Designing a nanobody against Alicyclobacillus PhnG

The target is PhnG, a phosphonate C-P lyase system protein from Alicyclobacillus: MDTRQRTKILSEISLRELQPWMVQVKRMADIQVIKPPQMGLVMMRAKESVEQEVFNAGEVLVSECAVMVDGQLGYGVITEKDLERVHALAVLDAIFHANNSKWEALQKELDAWLLEQEGQQDESWRRDFAKIQRSLVNFDLLEEVDND

The starting nanobody is: QVQLVESGGGLVQAGDSLRLSCAASGRTPGNSDAGWFRQALGKEREFVAVIESRGGTPYYTDSVKGRFTISRDNAKNTVYLQMNSLKPEDTAVYYCARWGPEMDPGELYLYMSFYWGQGTQVTVSS

Structure prediction before any mutation:
């Protein structure tokens, strides 16, 4: 599982579901906060279809956090105000990128768990989308500036 | 696509100073954080210093605190590491990195983009 796939899955997981993993990490290492959980702005970038040039489409308000676990930097970012969850996401990001054999078993367990969560998210999304389609004729789901 | 080029490494004696530079080219995220990492022979890569895009307090690993200073010049898209009072244990390949969250409109999520330089050797003889 690559980093982008993990980030996509994790962005929809609740703090309650993340907490058991956080407890396990805290038993195995100290967590140093590098960038405290805080609100920030992220430039939304898009690709223009004619020249294939990337341009700035707007700013998005996010929660962000950076931590260090066993010398490994981890970073969390989400599009809502949830400082506790973004801290947990940063910690898990550090674990996924760790090159220390100490973390190999946890990484494998996390990967397997995330694949299960992806399956559940896909099923839930299909059900919710079907309800929305019955209730709304809707094109406002996307504000897209790149139509490739 | 970001290309990071480190420079300023070399062979020096204990107590000497060096200044590393990391120039970024290409499409850099405007709000990227930056840092220096190092890897000594036979060891894992470790963080050295981090500086936020928004001017927060830099962070340093304990073994370099007070001796190394990270800074950035956003107009030149360049990050620096001033290394003073160098010790033999500072010998390593030093890597510049930049990272930041990005959002593609069609993907409905944020992801982290990470970019690394190729590294520059710093060797400190006793």
């Amino acid at each position: 599982m690559d980093t982008r796939q993990r980030t996509k899955i994790l962005s929809e997981i609740s703090l309650r579901e993340l907490q058991p993993w956080m407890v396990q990490v805290k038993r195995m290492a100290d967590i140093q906060v590098i960038k405290p959980p805080q609100m920030g702005l992220v430039m939304m970038r898009a690709k223009e279809s004619v020249e294939q040039e990337v341009f700035n489409a707007g700013e998005v308000l996010v929660s962000e956090c950076a931590v260090m676990v066993d010398g490994q930097l981890g970073y969390g970012v989400i599009t809502e105000k949830d400082l506790e969850r973004v801290h947990a996401l940063a910690v898990l990001d550090a674990i996924f990128h760790a090159n220390n054999s100490k973390w190999e078993a946890l990484q494998k367990e996390l990967d397997a768990w995330l694949l299960e969560q992806e399956g559940q998210q896909d099923e839930s999304w299909r059900r919710d989308f079907a309800k929305i389609q019955r209730s709304l004729v809707n094109f406002d789901l996307l504000e897209e500036v790149d139509n490739d | 696509q970001v290309q990071l080029v480190e420079s300023g490494g070399g062979l020096v004696q204990a107590g000497d100073s060096l200044r590393l530079s990391c120039a970024a080219s290409g499409r850099t995220p405007g709000n990227s954080d930056a840092g220096w990492f190092r890897q000594a022979l036979g060891k894992e890569r470790e963080f050295v210093a981090v500086i936020e895009s928004r001017g927060g307090t830099p962070y340093y690993t304990d073994s370099v605190k007070g001796r190394f200073t990270i800074s950035r010049d956003n107009a030149k898209n360049t990050v620096y590491l001033q290394m003073n009072s160098l010790k033999p244990e500072d010998t390593a390949v030093y890597y510049c990195a930049r990272w930041g969250p990005e959002m593609d409109p069609g993907e409905l999520y944020l992801y982290m983009s990470f970019y690394w330089g190729q590294g520059t050797q710093v060797t400190v003889s006793s």

The site combines a sheet face with neighboring helices. The target's strands expose greasy side chains, including Val42, Leu73, Tyr75 and Val77, alongside Lys35 and Arg45, while its helices supply Thr3, Arg4, Lys8, Asp93 and His97. The nanobody makes most of its starting contacts through its long CDR3 loop. Numbering is sequential along each chain, and residues are the nanobody's unless assigned to the target. All structures and outcomes here are predictions, with nothing measured.

Round 1 changes arginine 54 to serine, tyrosine 109 to glutamate and tyrosine 111 to threonine, and the predicted effect is neutral. In CDR2, position 54 gives up a hydrogen bond to target Gln38 and a salt bridge to target Glu64, while CDR3 loses its ring packing against target Lys8 and Arg4. The pose moves, and the contacts do not explain why these losses cost nothing. The starting design remains the running best.

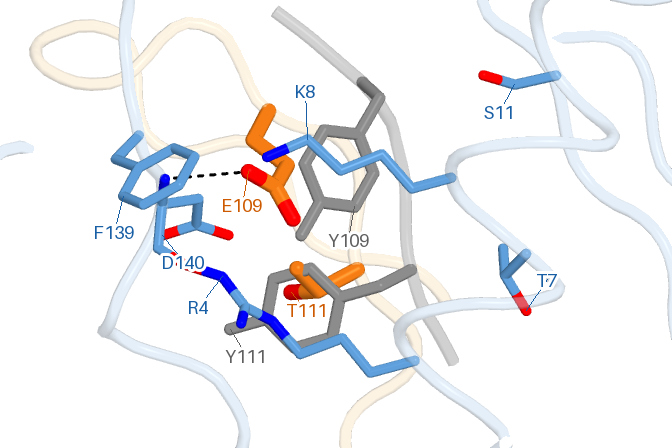
Tyrosine 109 to glutamate and tyrosine 111 to threonine near target Arg4 and Lys8, with old side chains gray, new ones orange and target residues blue. Here and below, any dashes link polar atoms that lie close in one sampled model; a bond that most other predictions lack is treated as absent in the text.

Round 2 changes leucine 108 to isoleucine and methionine 112 to arginine, a pair predicted to stabilize the complex. Ile108 only grazes target Thr79. The methionine rested on target Tyr75; arginine keeps that contact and reaches the target helices, touching their Thr3, forming a salt bridge with their Asp93 and hydrogen bonding to their His97. That long, charged reach probably explains the gain, although the substitutions are not separated. Both are carried forward.

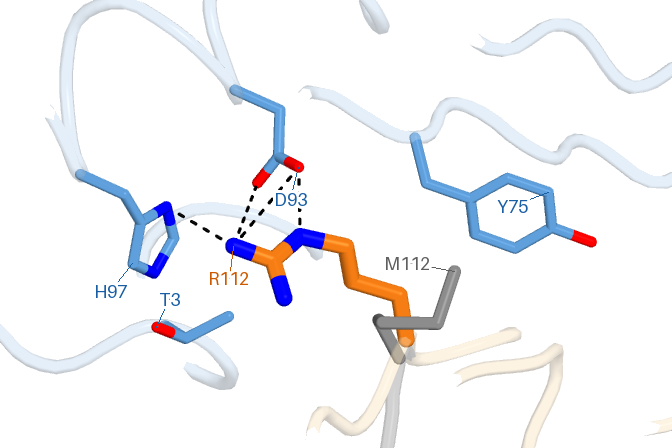
Methionine 112 to arginine, with target Thr3, Tyr75, Asp93 and His97.

In round 3, tyrosine 109 to glutamine and tyrosine 111 to histidine leave predicted stability about the same. Gln109 still lies against target Lys8, and His111 packs against and hydrogen bonds to target Arg4. They seem to do roughly the tyrosines' job, and neither is kept.

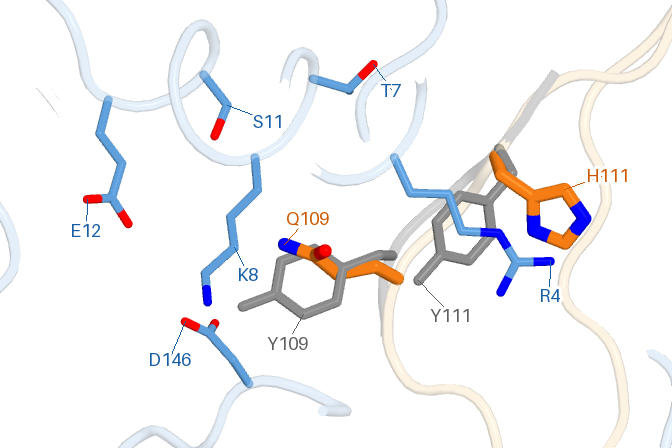
Tyrosine 109 to glutamine and tyrosine 111 to histidine, with target Arg4, Thr7 and Lys8.

Round 4 tries proline 105 to leucine with tyrosine 109 to serine, and the calculation is indifferent. Leucine, which has the amide hydrogen proline lacks, makes a main-chain hydrogen bond with target Arg45. But the pose changes, position 109 leaves target Lys8, and Asp104 loses its salt bridge to target Arg4. Gains and losses may cancel, and the running best stands.

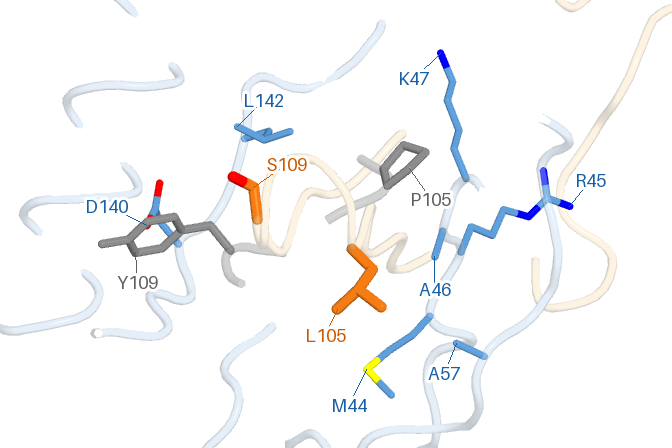
Proline 105 to leucine and tyrosine 109 to serine, with target Arg45, Ala46 and Asp140.

Round 5, leucine 110 to phenylalanine, has little predicted effect. The ring covers much the same patch, target Val62, Val77 and Thr79, so either hydrophobic residue seems to serve. It is not retained.

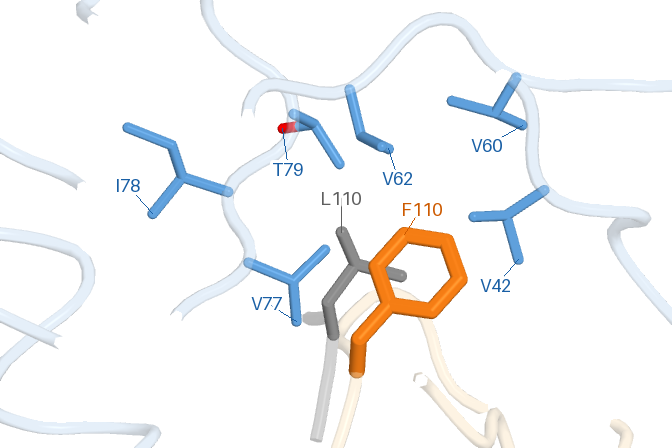
Leucine 110 to phenylalanine, with target Val42, Val62, Val77 and Thr79.

Round 6 combines proline 105 to leucine with arginine 112 to leucine, and the modelled interface deteriorates. Leu105 makes its backbone bond again in an altered pose, but Leu112 holds only target Tyr75, abandoning target Thr3, Asp93 and His97. Since Leu105 is tolerated in round 4, losing the arginine's polar contacts is the likelier cause. The pair is dropped.

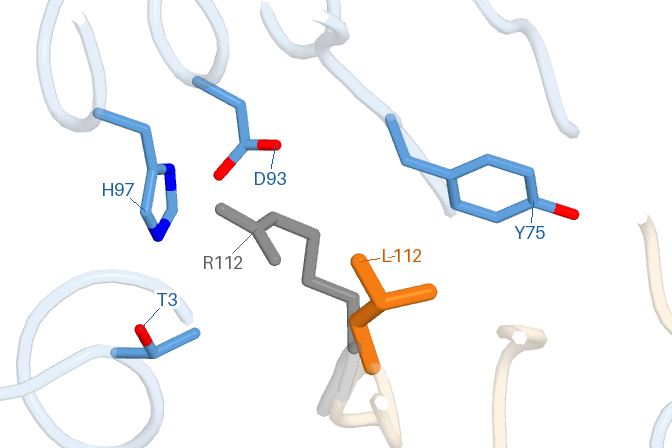
Arginine 112 to leucine, with target Tyr75, Asp93 and His97.

Round 7 brings proline 105 to leucine, leucine 110 to phenylalanine and serine 113 to glycine, and the set is favored by the calculation. Leu105 bonds to the backbone of target Arg45, Phe110 has no consistent partner, and Gly113 only brushes target Thr3. Around them the loop's contacts reorganize: Met103 gains target Val60, Glu107 replaces Asp104 opposite target Arg4, and Tyr111 now lies against target Thr3, Tyr75 and Asp93. Glycine's flexibility may permit this, but no variant isolates it. All three join the running best.

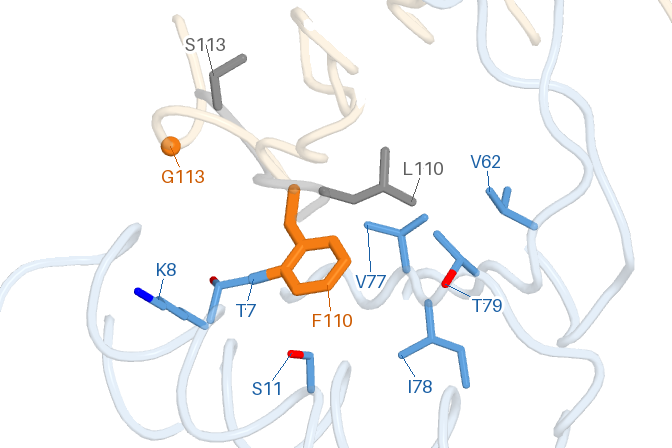
Leucine 110 to phenylalanine and serine 113 to glycine, with target Thr7, Val62, Val77 and Thr79.

With tyrosine 59 to glutamate, methionine 103 to serine and leucine 105 to proline, round 8 is expected to give a weaker binder. In CDR2, position 59 loses its packing on target Pro36 and its hydrogen bond to target Gln38. Serine cannot cover target Val42, Met44 and Val60 as methionine does, and proline forfeits position 105's backbone bond to target Arg45. The nanobody also repositions, so the blame cannot be divided. None is kept.

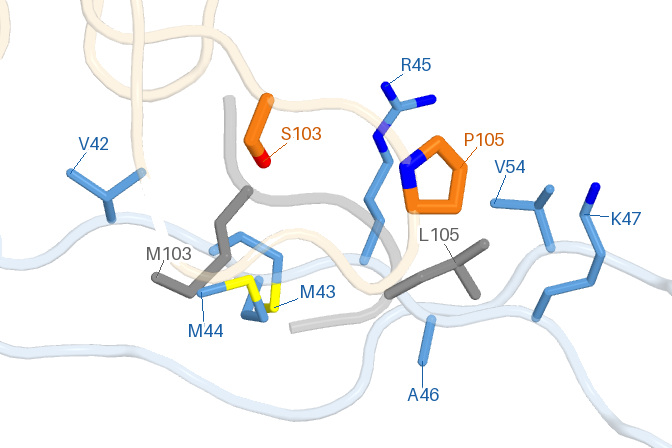
Methionine 103 to serine and leucine 105 to proline, with target Val42, Met44 and Arg45.

Round 9 changes glutamate 102 to methionine, which is predicted to destabilize the complex. The salt bridge to target Arg45 disappears, and the uncharged methionine finds no lasting contact in exchange. Charge pairing appears to matter here, and the glutamate stays.

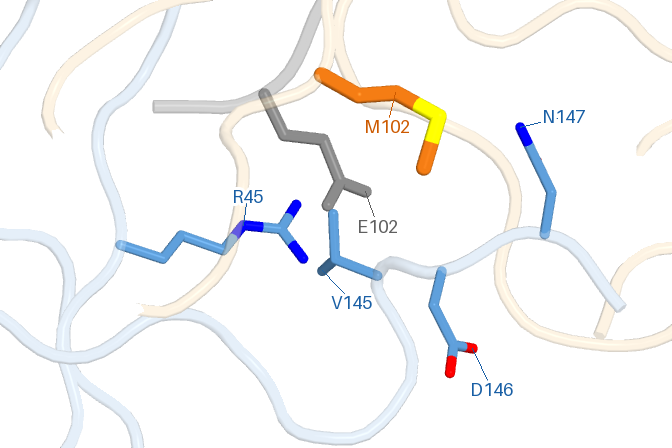
Glutamate 102 to methionine, with target Arg45.

In round 10, tyrosine 111 to isoleucine, the predicted effect is negative. The tyrosine packs against target Thr3, Tyr75 and Asp93 and hydrogen bonds to that aspartate. Isoleucine, shorter and without a hydroxyl, merely skims target Arg4. New contacts at positions 104, 109 and 110 apparently fail to compensate, and it is discarded.

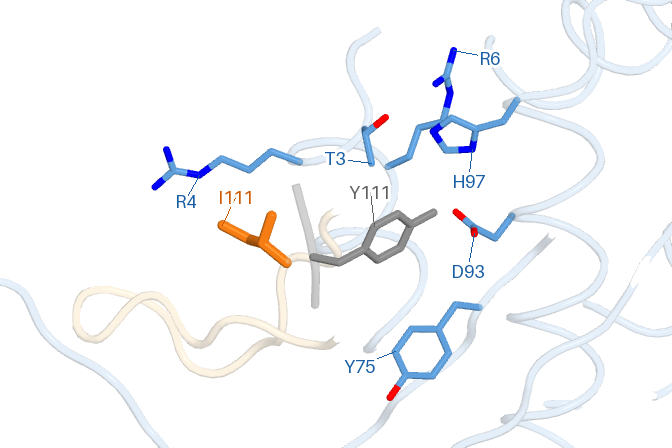
Tyrosine 111 to isoleucine, with target Thr3, Arg4, Tyr75 and Asp93.

Round 11 takes tyrosine 111 to arginine and is strongly disfavored by the calculation. The arginine ends up near target Arg4 instead of pairing with target Asp93. Repulsion between the positive charges, on top of the lost tyrosine contacts, plausibly explains the larger penalty. The running best is unchanged.

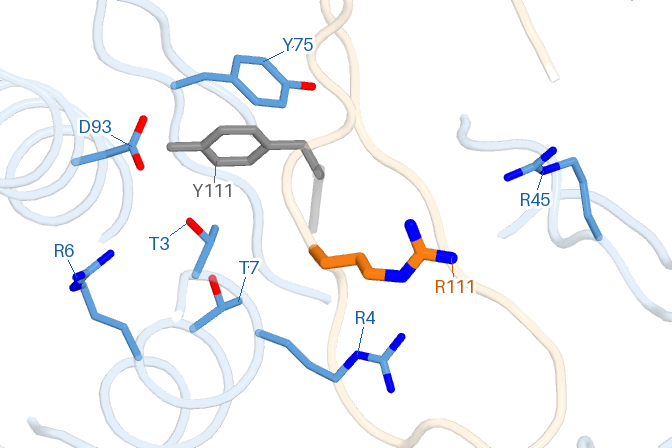
Tyrosine 111 to arginine, with target Arg4, Tyr75 and Asp93.

Round 12, tyrosine 111 to leucine, is expected to yield a weaker binder. Leucine leans on target Arg4 but recovers none of the tyrosine's partners. All three replacements in this background lose the ring packing and hydrogen bond, suggesting that this combination is what suits the spot. Tyr111 stays.

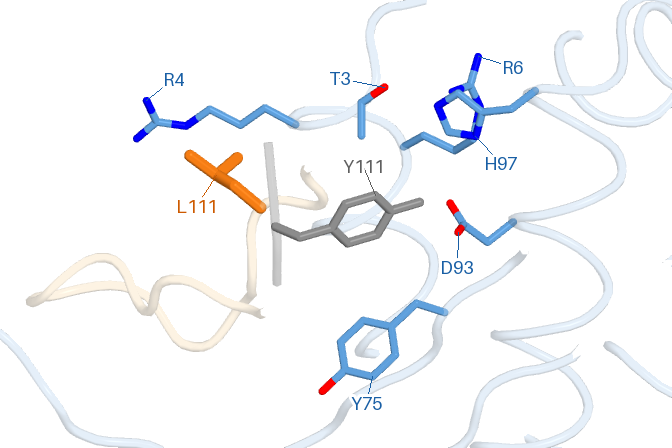
Tyrosine 111 to leucine, with target Thr3, Arg4, Tyr75 and Asp93.

Round 13 changes tryptophan 99 to proline, isoleucine 108 to threonine and phenylalanine 110 to valine, and the modelled interface deteriorates sharply. Trp99 spans target Leu73 and Tyr75, whereas proline reaches only the latter and constrains the base of CDR3. Thr108 loses a marginal contact, and Val110 actually gains target Val42 and Val77. As the pose moves, Asn31 in CDR1 loses its bond to the backbone of target Met43. Proline is the main suspect, though untested alone, and all three are dropped.

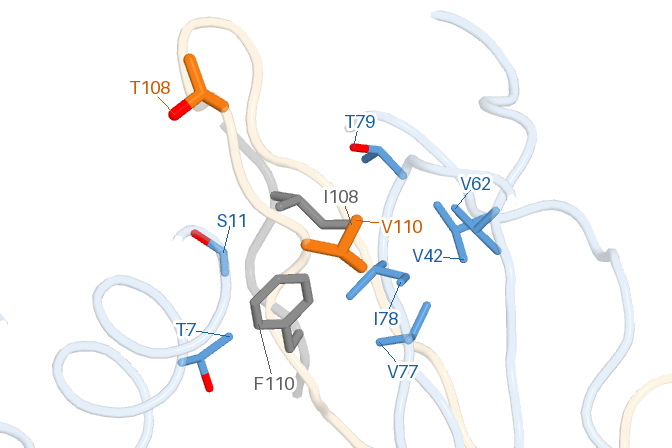
Phenylalanine 110 to valine and isoleucine 108 to threonine, with target Val42, Val77 and Thr79.

In round 14, methionine 103 to isoleucine, glycine 106 to glutamate and phenylalanine 114 to aspartate have no clear predicted effect. Ile103 retains only a light touch on target Met44, Glu106 finds no partner, and position 114 lets go of target Leu73, Gly74 and Tyr75. In the new pose, Asp104 and Tyr109 both bond to target Arg4, which may compensate, but the contacts do not fully explain the tie. Nothing is carried forward.

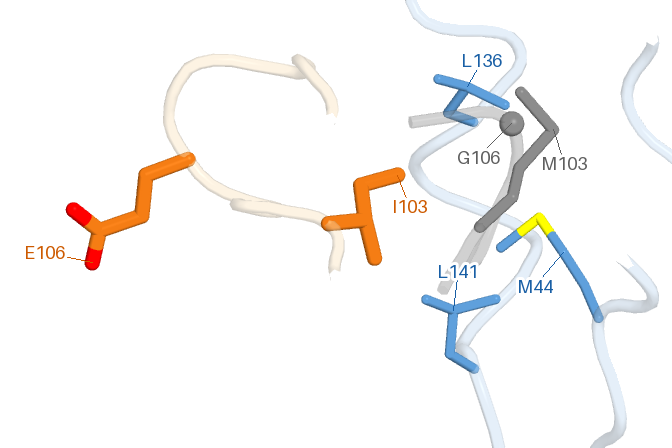
Methionine 103 to isoleucine and glycine 106 to glutamate, with the old binder laid onto the new pose near target Met44, Leu136 and Leu141.

Round 15 changes proline 101 to alanine, and the modelled interface holds level. Alanine keeps target Val42 but no longer reaches target Tyr75 or Val77. Trp99 picks up target Ile34 and Ala66, perhaps offsetting the loss. The proline remains.

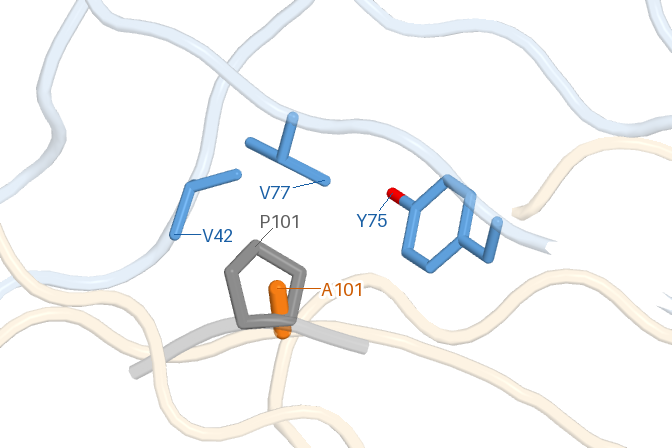
Proline 101 to alanine, with target Val42, Tyr75 and Val77.

For round 16, aspartate 104 to glutamate, the predicted effect is positive. The aspartate has a salt bridge to target Arg45, while the longer glutamate only grazes target Met44 and Arg45, and Glu107 loses its bridge to target Arg4. These contacts do not account for the gain. Glu104 enters the running best.

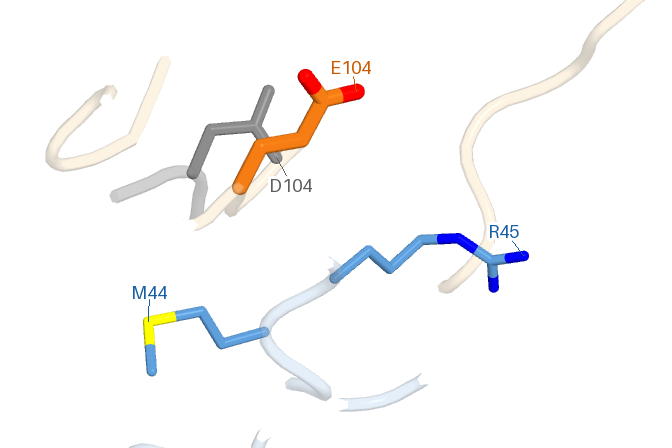
Aspartate 104 to glutamate, with target Met44 and Arg45.

Round 17 changes proline 58 to threonine, and the design is expected to be a stronger binder. Neither residue at this CDR2 position makes a persistent target contact, but Glu107 regains its salt bridge to target Arg4. The effect is presumably indirect, perhaps through a freer backbone beside Tyr59. The substitution is kept.

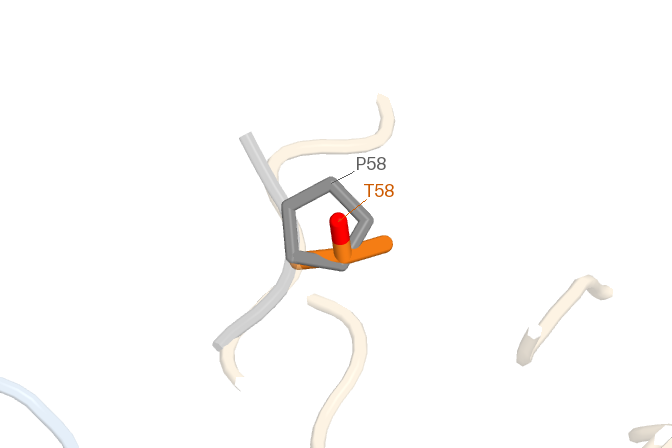
Proline 58 to threonine, with no target residue close enough to draw.

The round 17 design is the overall best, predicted to bind far better than the start and modelled with confidence. It carries Thr58, Glu104, Leu105, Ile108, Phe110, Arg112 and Gly113: QVQLVESGGGLVQAGDSLRLSCAASGRTPGNSDAGWFRQALGKEREFVAVIESRGGTTYYTDSVKGRFTISRDNAKNTVYLQMNSLKPEDTAVYYCARWGPEMELGEIYFYRGFYWGQGTQVTVSS

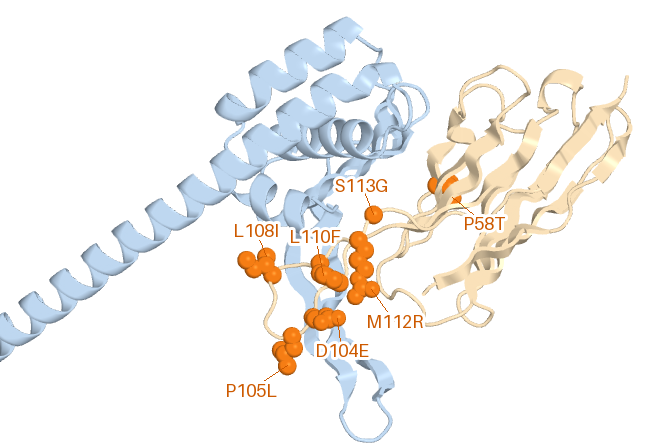
The final complex, with the target pale blue, the binder pale orange and side chains that differ from the start as orange spheres.

Against this target, the predictions favor hydrophobic cover for the sheet. Trp99 and Phe114 lie over target Leu73 and Tyr75, and Met103 over target Val42, Met44 and Val60, though round 14 suggests that 103 and 114 are negotiable. Polar contacts surround this cover: an acid at 102 pairs with target Arg45 where tested, the backbones of 103 and 105 bond to that residue's main chain, and Tyr59 bonds to target Gln38.

The calculation also favors a long side chain that packs against target Thr3 and Tyr75 while bonding to target Asp93. Arg112 fills that role first and Tyr111 holds it in the final model, which may be why position 111 tolerates substitution only early on. In the final arrangement, the predictions argue against aliphatic residues at 111, and especially a positive charge there beside target Arg4. They also argue against trading the acid at 102 for a nonpolar residue and, less certainly, against proline at 99.